# Shaping a nanobody against a cyanobacterial DUF4168 protein

The starting design is a 113-residue nanobody with no reliably predicted position on its target, a DUF4168 domain-containing protein from Cyanophyceae. All structures and binding effects here come from computer modelling, not experiment.

Target, possibly a single domain: MTKYFSQLTLLGYFILTLLPSLPVHAQAVQFSDDQIRRYAGAASAIEKKREEVWRRARSYEGWTSLKSKADTQGVTVCGLKKSEQPPVIQSLCGELFEFSEQEIRRNGFSTNRDFNQITQAQQQNNQLQRRIQVEIIEQNKLK

Starting nanobody: DVQLVESGGGLVQPGGSLRLSCAASESISGFSMMAWYRQGPGEQRELVAVIISGDLTYYADSVKGRFTISRDNAKNMVYLLMSNLRPEDTAVYYCNRFGLEPWGQGTQVTVSS

Modelled complex:
């Protein structure tokens, strides 16, 4: 069962797993409060954009069939091969990808890899996941 | 789209209690954050409480110790138990997926002074 934050991992299609295995002592990477704050800002905006894009994508008459194909492959619709994406879906996925890259940079991440490190780390660290969720709440409580 | 229907509001005296309910049209077990907001007359909508998957909750300072948010994923329900109500709690209360469209019609809470 996919948790809310696992949808944020879809942004991890920025392929950043090319680094060699880290030594065990380096695997205890900790993130500063500032990194978490910046991550929460970008992730929140990207999630809102994803929901907006999916609302439009669901109006594509082939959406149910396309979603089923993606689910069978264990990927999102934007994770399908481009030859399997109808032009309208390619355009929407491109819009989401460009917005995500812009938000990552705007929030002070030099590379998509740096942002994706936090996305991947929270999937296996419930306390980090909770810290990020709390920070998202903090940033939206005055709105 | 997921529809969220709020209920349980009404007129109550200061110091009284109310339990608000939020019924979702689809399963909410996949939504990690569900929230209650409120909007008083002439005011902007403000966050009141959040419940995150697991047992983590957040409350606005103005309601801490008086309000309790809870969820029942099996019934697709979110609740807000309000106690020791004050006139400044008068507002339309909304249940929402943490700021995402669409918003419901809300439920009016009026605390008479």

Numbering runs sequentially along each chain rather than following an antibody scheme. Every replacement is in the binder, mostly in its three variable loops, CDR1 to CDR3. Each step modifies the running best and is compared with it.

## Step 1

Problem: CDR3's Phe98 has no dependable contacts yet. What does changing phenylalanine 98 to isoleucine do?

Solution: Predicted affinity increases greatly, and the replacement is kept. The binder now settles with Ile98 against target Ile137 and Asn140. A compact, branched side chain probably fits this helix surface better than a ring.

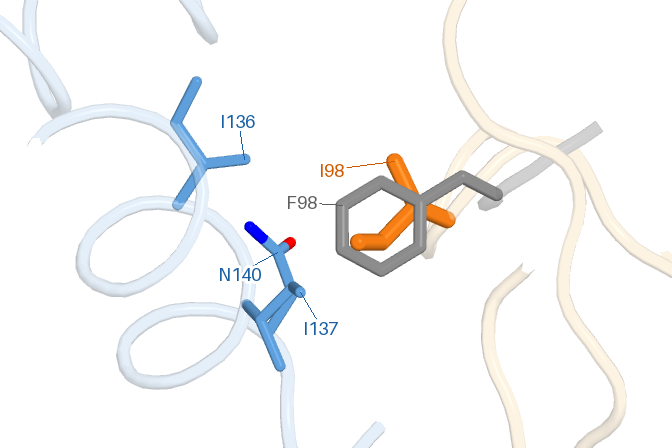
Phenylalanine 98 to isoleucine beside target Ile136, Ile137 and Asn140, with the old side chain gray, the new one orange and target residues blue. Here and below, any dashes link polar atoms that lie close in one sampled model; a bond that most other predictions lack is treated as absent in the text.

## Step 2

Problem: Binder Met33 (CDR1), Val50 and Ile52 (CDR2), and Ile98 together cover target Gln133, Ile136, Ile137 and Asn140. What follows from methionine 33 to valine, valine 50 to threonine, isoleucine 52 to histidine and isoleucine 98 to phenylalanine?

Solution: The set is predicted to weaken binding sharply and is discarded. No reliable pose remains. Restoring Phe98 is a likely cause, though the added polarity near a hydrophobic patch may contribute.

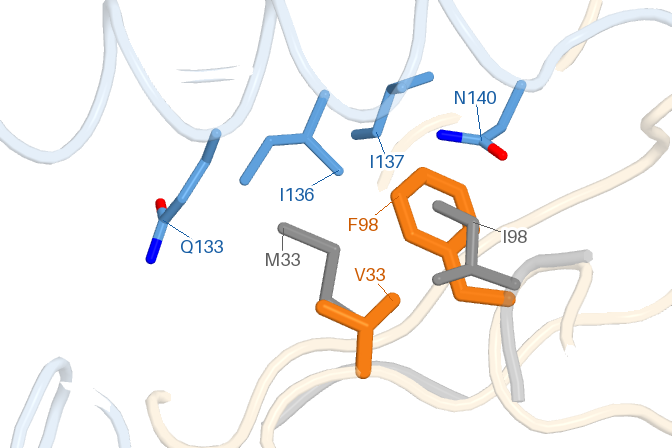
Isoleucine 98 to phenylalanine and methionine 33 to valine, overlaid on the earlier pose near target Gln133, Ile136, Ile137 and Asn140.

## Step 3

Problem: Binder Ile52 rests on target Gln133. In CDR3, Gly99 grazes target Lys48, Asn140 and Lys143, while Leu100 meets Lys48. How do isoleucine 52 to leucine, glycine 99 to leucine and leucine 100 to serine fare?

Solution: They are expected to help, and all carry forward. In a shifted pose, Leu52 keeps its contact and Leu99 reaches target Ser44, Glu47, Lys48 and Ile136. Ser100 hydrogen-bonds to target Glu51 and, through its backbone, Lys143. Filling space while adding polar partners plausibly explains the gain.

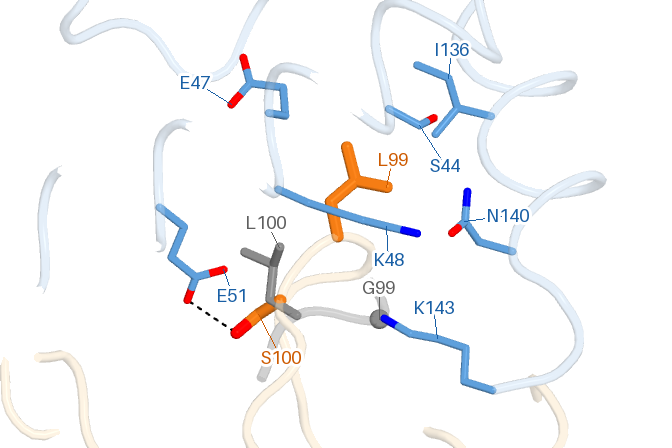
Glycine 99 to leucine and leucine 100 to serine near target Ser44, Glu47, Lys48, Glu51, Ile136 and Lys143, with the old binder overlaid on the new pose.

## Step 4

Problem: Binder Leu99 sits against target Ser44, Glu47, Lys48 and Ile136. What happens with leucine 99 to phenylalanine?

Solution: Predicted affinity decreases steeply, so leucine stays. Phe99 adds contact with target Asn140, but the binder moves. Its framework residues Tyr37, Arg45 and Leu47 lose hydrogen bonds to the backbone of the target's tail, Asn140 to Lys143. The ring may be too bulky for the earlier fit.

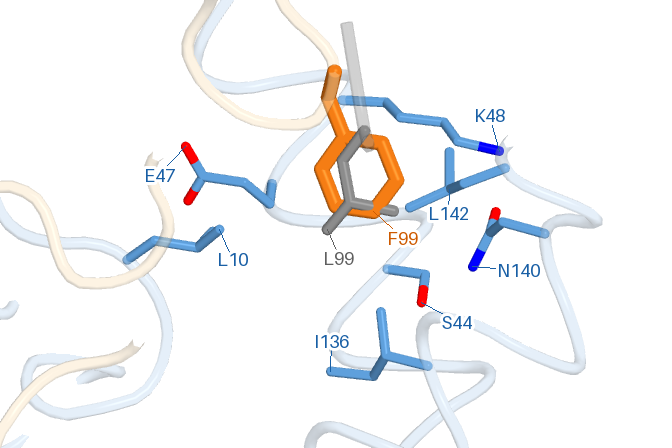
Leucine 99 to phenylalanine among target Ser44, Glu47, Lys48, Ile136 and Asn140.

## Step 5

Problem: CDR1's Phe31 has no stable contact. In CDR2, Leu56 meets target Arg130, and Tyr58 touches target Ile137 and Lys141 while hydrogen-bonding to Glu138. CDR3's Pro102 lies on target Arg55. What comes of phenylalanine 31 to isoleucine, leucine 56 to isoleucine, tyrosine 58 to methionine and proline 102 to valine?

Solution: The group is predicted to strengthen binding and becomes the running best. Ile31 remains uninvolved, Ile56 keeps its partner, Met58 settles on target Val134, and Val102 skims target Glu51 and Arg55. Binder Glu101 gains a backbone hydrogen bond to Glu51. Removing proline may free the loop to make it, but no replacement can be credited individually.

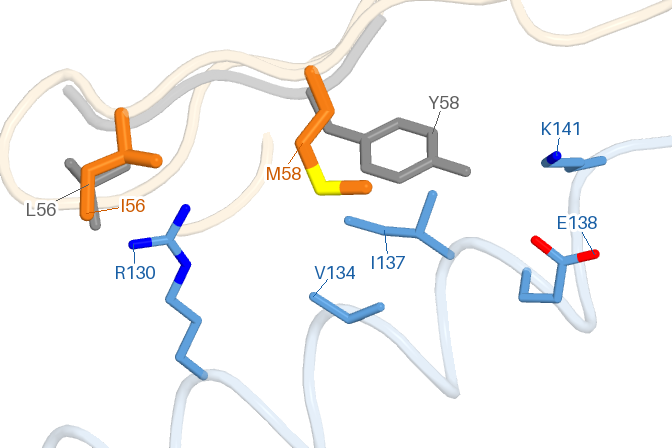
Tyrosine 58 to methionine and leucine 56 to isoleucine near target Arg130, Val134, Ile137, Glu138 and Lys141.

## Step 6

Problem: Binder Met33 covers target Gln133 and Ile137, and Ile98 now only brushes target Ile136 and Ile137. CDR3's Glu101 leans on target Lys48 and bonds to Glu51. How does binding respond to methionine 33 to leucine, isoleucine 98 to phenylalanine and glutamate 101 to aspartate?

Solution: This is expected to hurt and is dropped. Leu33 keeps the same partners, and Phe98 packs more extensively. Asp101 forms a salt bridge with target Arg55 but approaches the similarly charged Glu51. The pose shifts and two tail hydrogen bonds break, probably outweighing the gains.

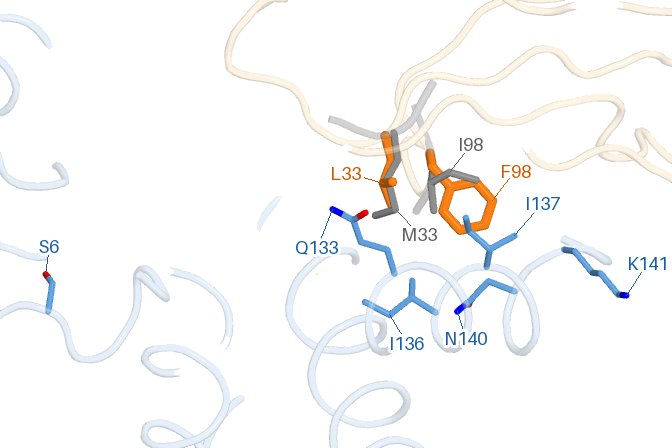
Isoleucine 98 to phenylalanine and methionine 33 to leucine beside target Gln133, Ile136, Ile137 and Asn140.

## Step 7

Problem: CDR1's Ser29 has no lasting contact, and CDR2's Ser53 grazes target Gln133. In CDR3, Arg97 forms a salt bridge with target Glu51, and Leu99 touches target Ser44, Glu47 and Ile136. What results from serine 29 to asparagine, serine 53 to leucine, arginine 97 to lysine and leucine 99 to lysine?

Solution: Predicted affinity decreases drastically, and none is kept. The model no longer places the binder reliably. Possibly lysine cannot match arginine's pairing geometry, or a charge suits leucine's packing site poorly.

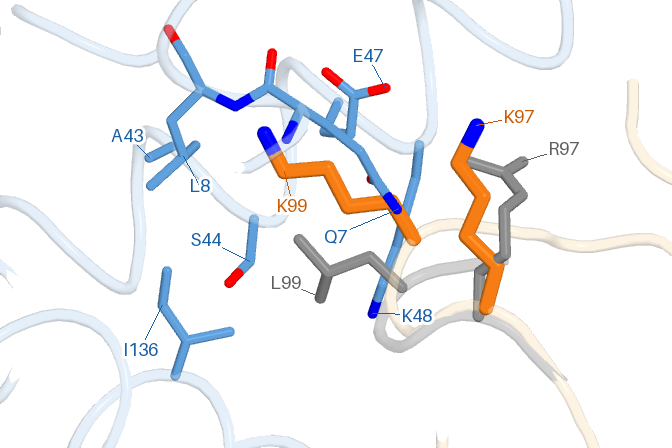
Leucine 99 to lysine and arginine 97 to lysine, overlaid on the earlier pose near target Ser44, Glu47, Lys48 and Ile136.

## Step 8

Problem: Binder Leu99 spans two target helices, touching Ser44 and Glu47 on one and Ile136 on the other. What about leucine 99 to glycine?

Solution: It is predicted to weaken binding greatly and is rejected. Gly99 only skims target Lys48, Asn140 and Lys143. The pose shifts, and binder Ser100 and Glu101 lose their hydrogen bonds, suggesting that leucine also holds its neighbours in position.

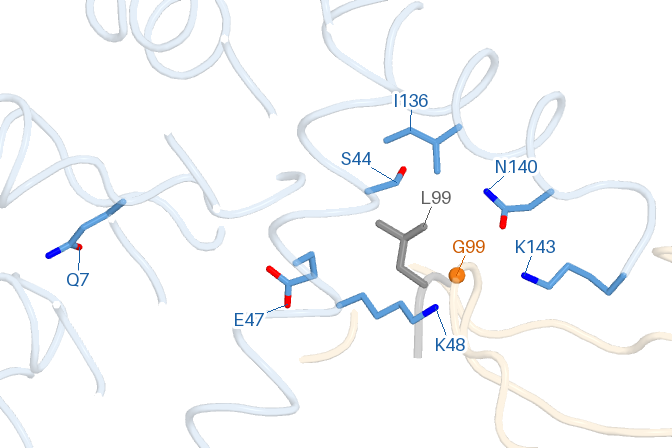
Leucine 99 to glycine near target Ser44, Glu47, Lys48, Ile136, Asn140 and Lys143.

## Step 9

Problem: Binder Ser29 has no regular partner, Leu52 brushes target Gln133 and Ile137, and Leu99 bridges the helices. What is the effect of serine 29 to glycine, leucine 52 to phenylalanine and leucine 99 to tyrosine?

Solution: These are expected to hurt badly, so the running best stands. Gly29 stays uninvolved, Phe52 packs on both partners, and Tyr99 adds target Lys48. However, the binder shifts, separating Met33 from target Ile137 and Ser100 from target Glu51. As in step 4, a ring at 99 may distort the fit.

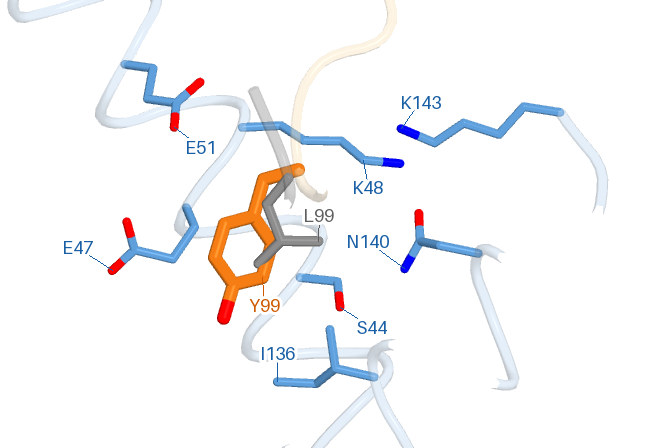
Leucine 99 to tyrosine among target Ser44, Glu47, Lys48, Glu51 and Ile136.

## Step 10

Problem: Binder Ser29 makes no consistent target contact. What does serine 29 to asparagine do alone?

Solution: Predicted affinity is essentially unchanged, and serine is retained. Asn29 finds no steady partner either, so step 7's loss probably arose from its other replacements.

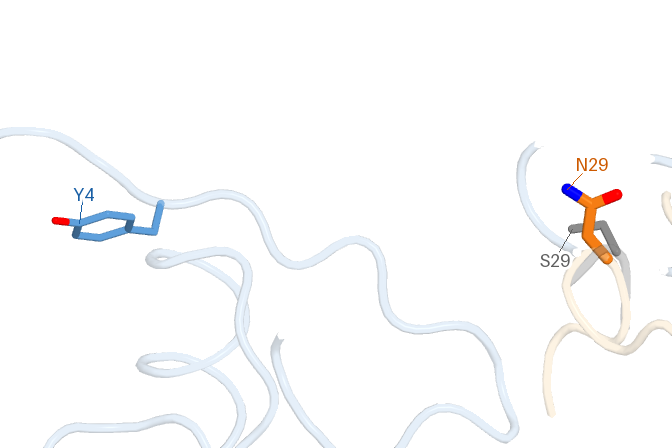
Serine 29 to asparagine, shown with target Tyr4.

## Step 11

Problem: Binder Val50 rests on target Ile137. How does valine 50 to isoleucine fare?

Solution: Predicted affinity decreases sharply, and valine stays. Ile50 touches the same residue, but the pose moves and binder Tyr37 and Arg45 lose their tail hydrogen bonds. Even one extra carbon seems too much here.

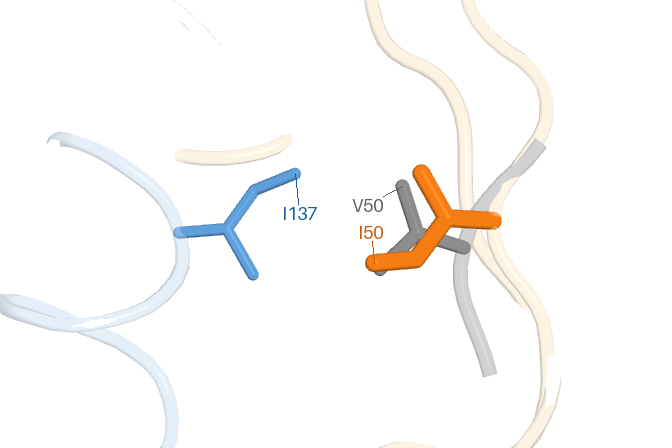
Valine 50 to isoleucine against target Ile137.

## Step 12

Problem: Binder Met33 covers target Gln133 and Ile137, which Leu52 grazes. Binder Glu101 engages target Lys48 and Glu51. What follows from methionine 33 to isoleucine, leucine 52 to isoleucine and glutamate 101 to aspartate?

Solution: The trio is predicted to weaken binding and is set aside. Ile33 keeps both partners, and Ile52 packs on Gln133. Asp101 only skims target Arg55, while binder Ser100 loses its bond to Glu51. A looser CDR3 hold may be responsible.

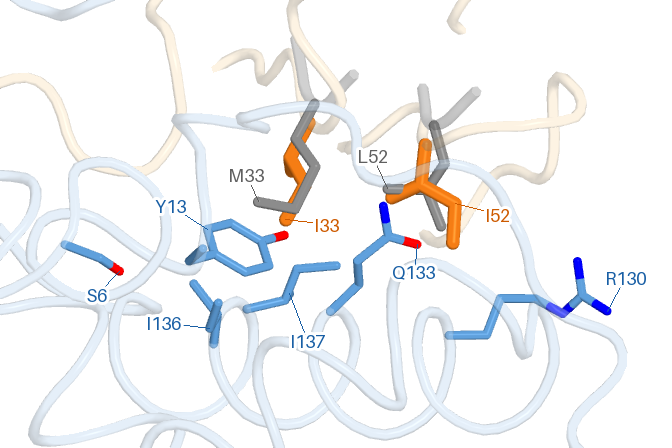
Methionine 33 to isoleucine and leucine 52 to isoleucine near target Gln133, Ile136 and Ile137.

## Step 13

Problem: CDR1's Gly30 has no stable contact. Binder Ser100 bonds to target Glu51 and Lys143, Glu101 engages target Lys48 and Glu51, and Val102 brushes target Glu51 and Arg55. What happens with glycine 30 to isoleucine, serine 100 to glutamine, glutamate 101 to glutamine and valine 102 to threonine?

Solution: The combination is expected to hurt severely and is discarded. Ile30 finds no partner, Gln100 merely grazes Glu51, and Thr102 skims Arg55. Gln101 bonds to Lys48's backbone, but three framework bonds to the tail vanish. Glutamine may be too long to take over serine's role.

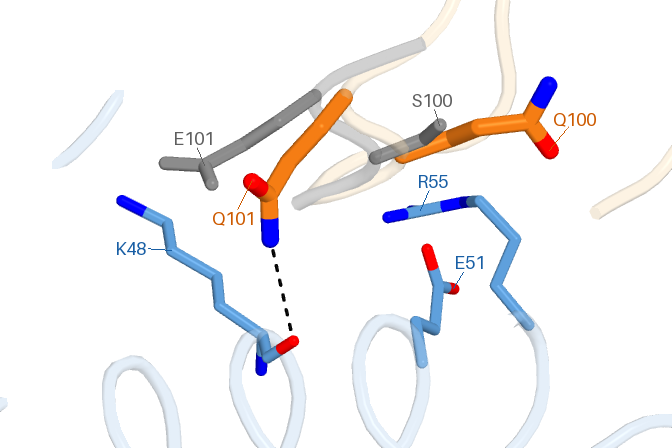
Glutamate 101 to glutamine and serine 100 to glutamine near target Lys48, Glu51 and Arg55.

## Step 14

Problem: CDR2's Asp55 has no lasting contact. Binder Glu101 engages target Lys48 and Glu51, and Val102 grazes target Glu51 and Arg55. What comes of aspartate 55 to glycine, glutamate 101 to aspartate and valine 102 to proline?

Solution: Predicted affinity decreases, leaving the running best in place. Gly55 stays uninvolved and Pro102 packs on target Arg55, but Asp101 only brushes Lys48 and Glu51. The shorter acid may lack the necessary reach, or proline may constrain the loop.

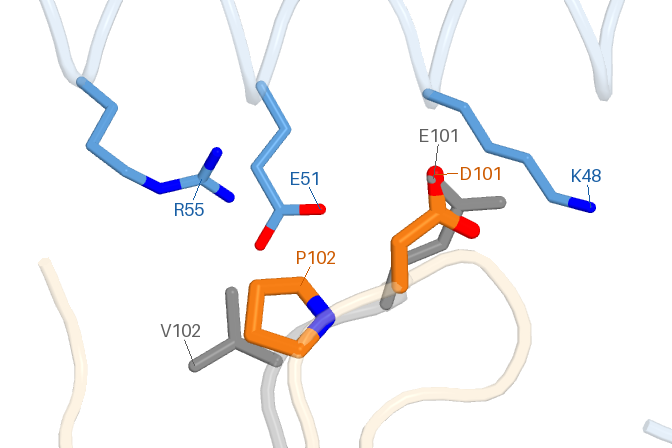
Glutamate 101 to aspartate and valine 102 to proline beside target Lys48, Glu51 and Arg55.

## Step 15

Problem: Binder Leu52 grazes target Gln133 and Ile137, and Leu99 bridges the helices. Binder Glu101 and Val102 lie along target Lys48, Glu51 and Arg55. How do leucine 52 to isoleucine, leucine 99 to isoleucine, glutamate 101 to glutamine and valine 102 to glutamine fare?

Solution: They are predicted to weaken binding greatly and are rejected. In a shifted pose, Ile52 meets Gln133, Gln101 bonds to target Asn140's backbone, and Gln102 loses contact. Ile99 packs on target Glu47 and Lys48 but misses Ile136, so its different branching may spoil the bridge.

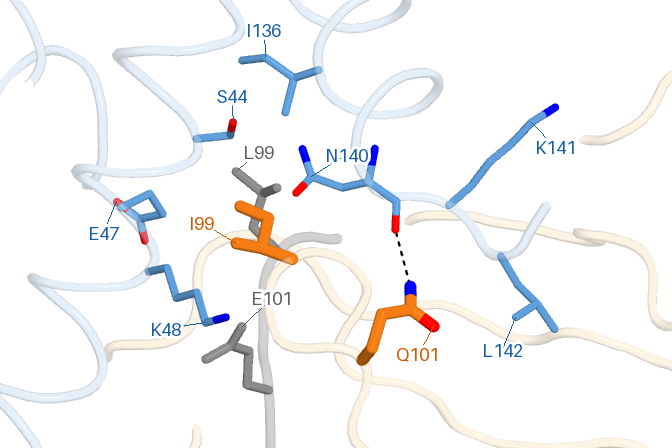
Leucine 99 to isoleucine and glutamate 101 to glutamine near target Glu47, Lys48, Ile136 and Asn140.

## What this target favors

The overall best is the step 5 design, which includes the replacements from steps 1 and 3. It has a confidently modelled interface and far higher predicted affinity than the start.

Final nanobody: DVQLVESGGGLVQPGGSLRLSCAASESISGISMMAWYRQGPGEQRELVAVILSGDITMYADSVKGRFTISRDNAKNMVYLLMSNLRPEDTAVYYCNRILSEVWGQGTQVTVSS

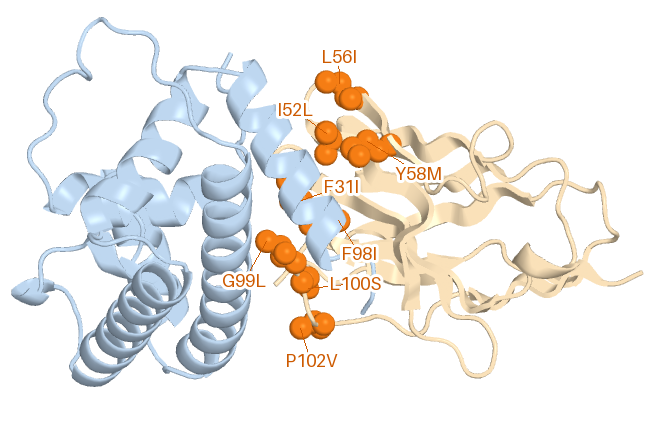
The final complex, with the target pale blue, the binder pale orange and side chains that differ from the start as orange spheres.

The predictions favor precisely sized hydrophobic side chains. The best evidence, from single replacements, supports binder Ile98, Val50 against target Ile137, and Leu99 between target Ser44, Glu47 and Ile136. Binder Met33, Ile56 and Met58 extend the packing along the target helix from Arg130 to Ile137.

Around target Glu51, the modelled interface uses a positive charge from binder Arg97, a small hydroxyl from Ser100 and a backbone bond from Glu101. Every variant altering these fares worse, though none changes them alone. The framework also contributes: binder Tyr37, Arg45 and Leu47 hydrogen-bond to the target's tail, Gln44 and Trp103 pack against it, and Asp1 pairs with target Arg58.

The predictions disfavor rings at binder positions 98 and 99, glycine at 99 and extra bulk at 50. Added contacts tend not to pay when they cost the bonds to the target's tail or Glu51.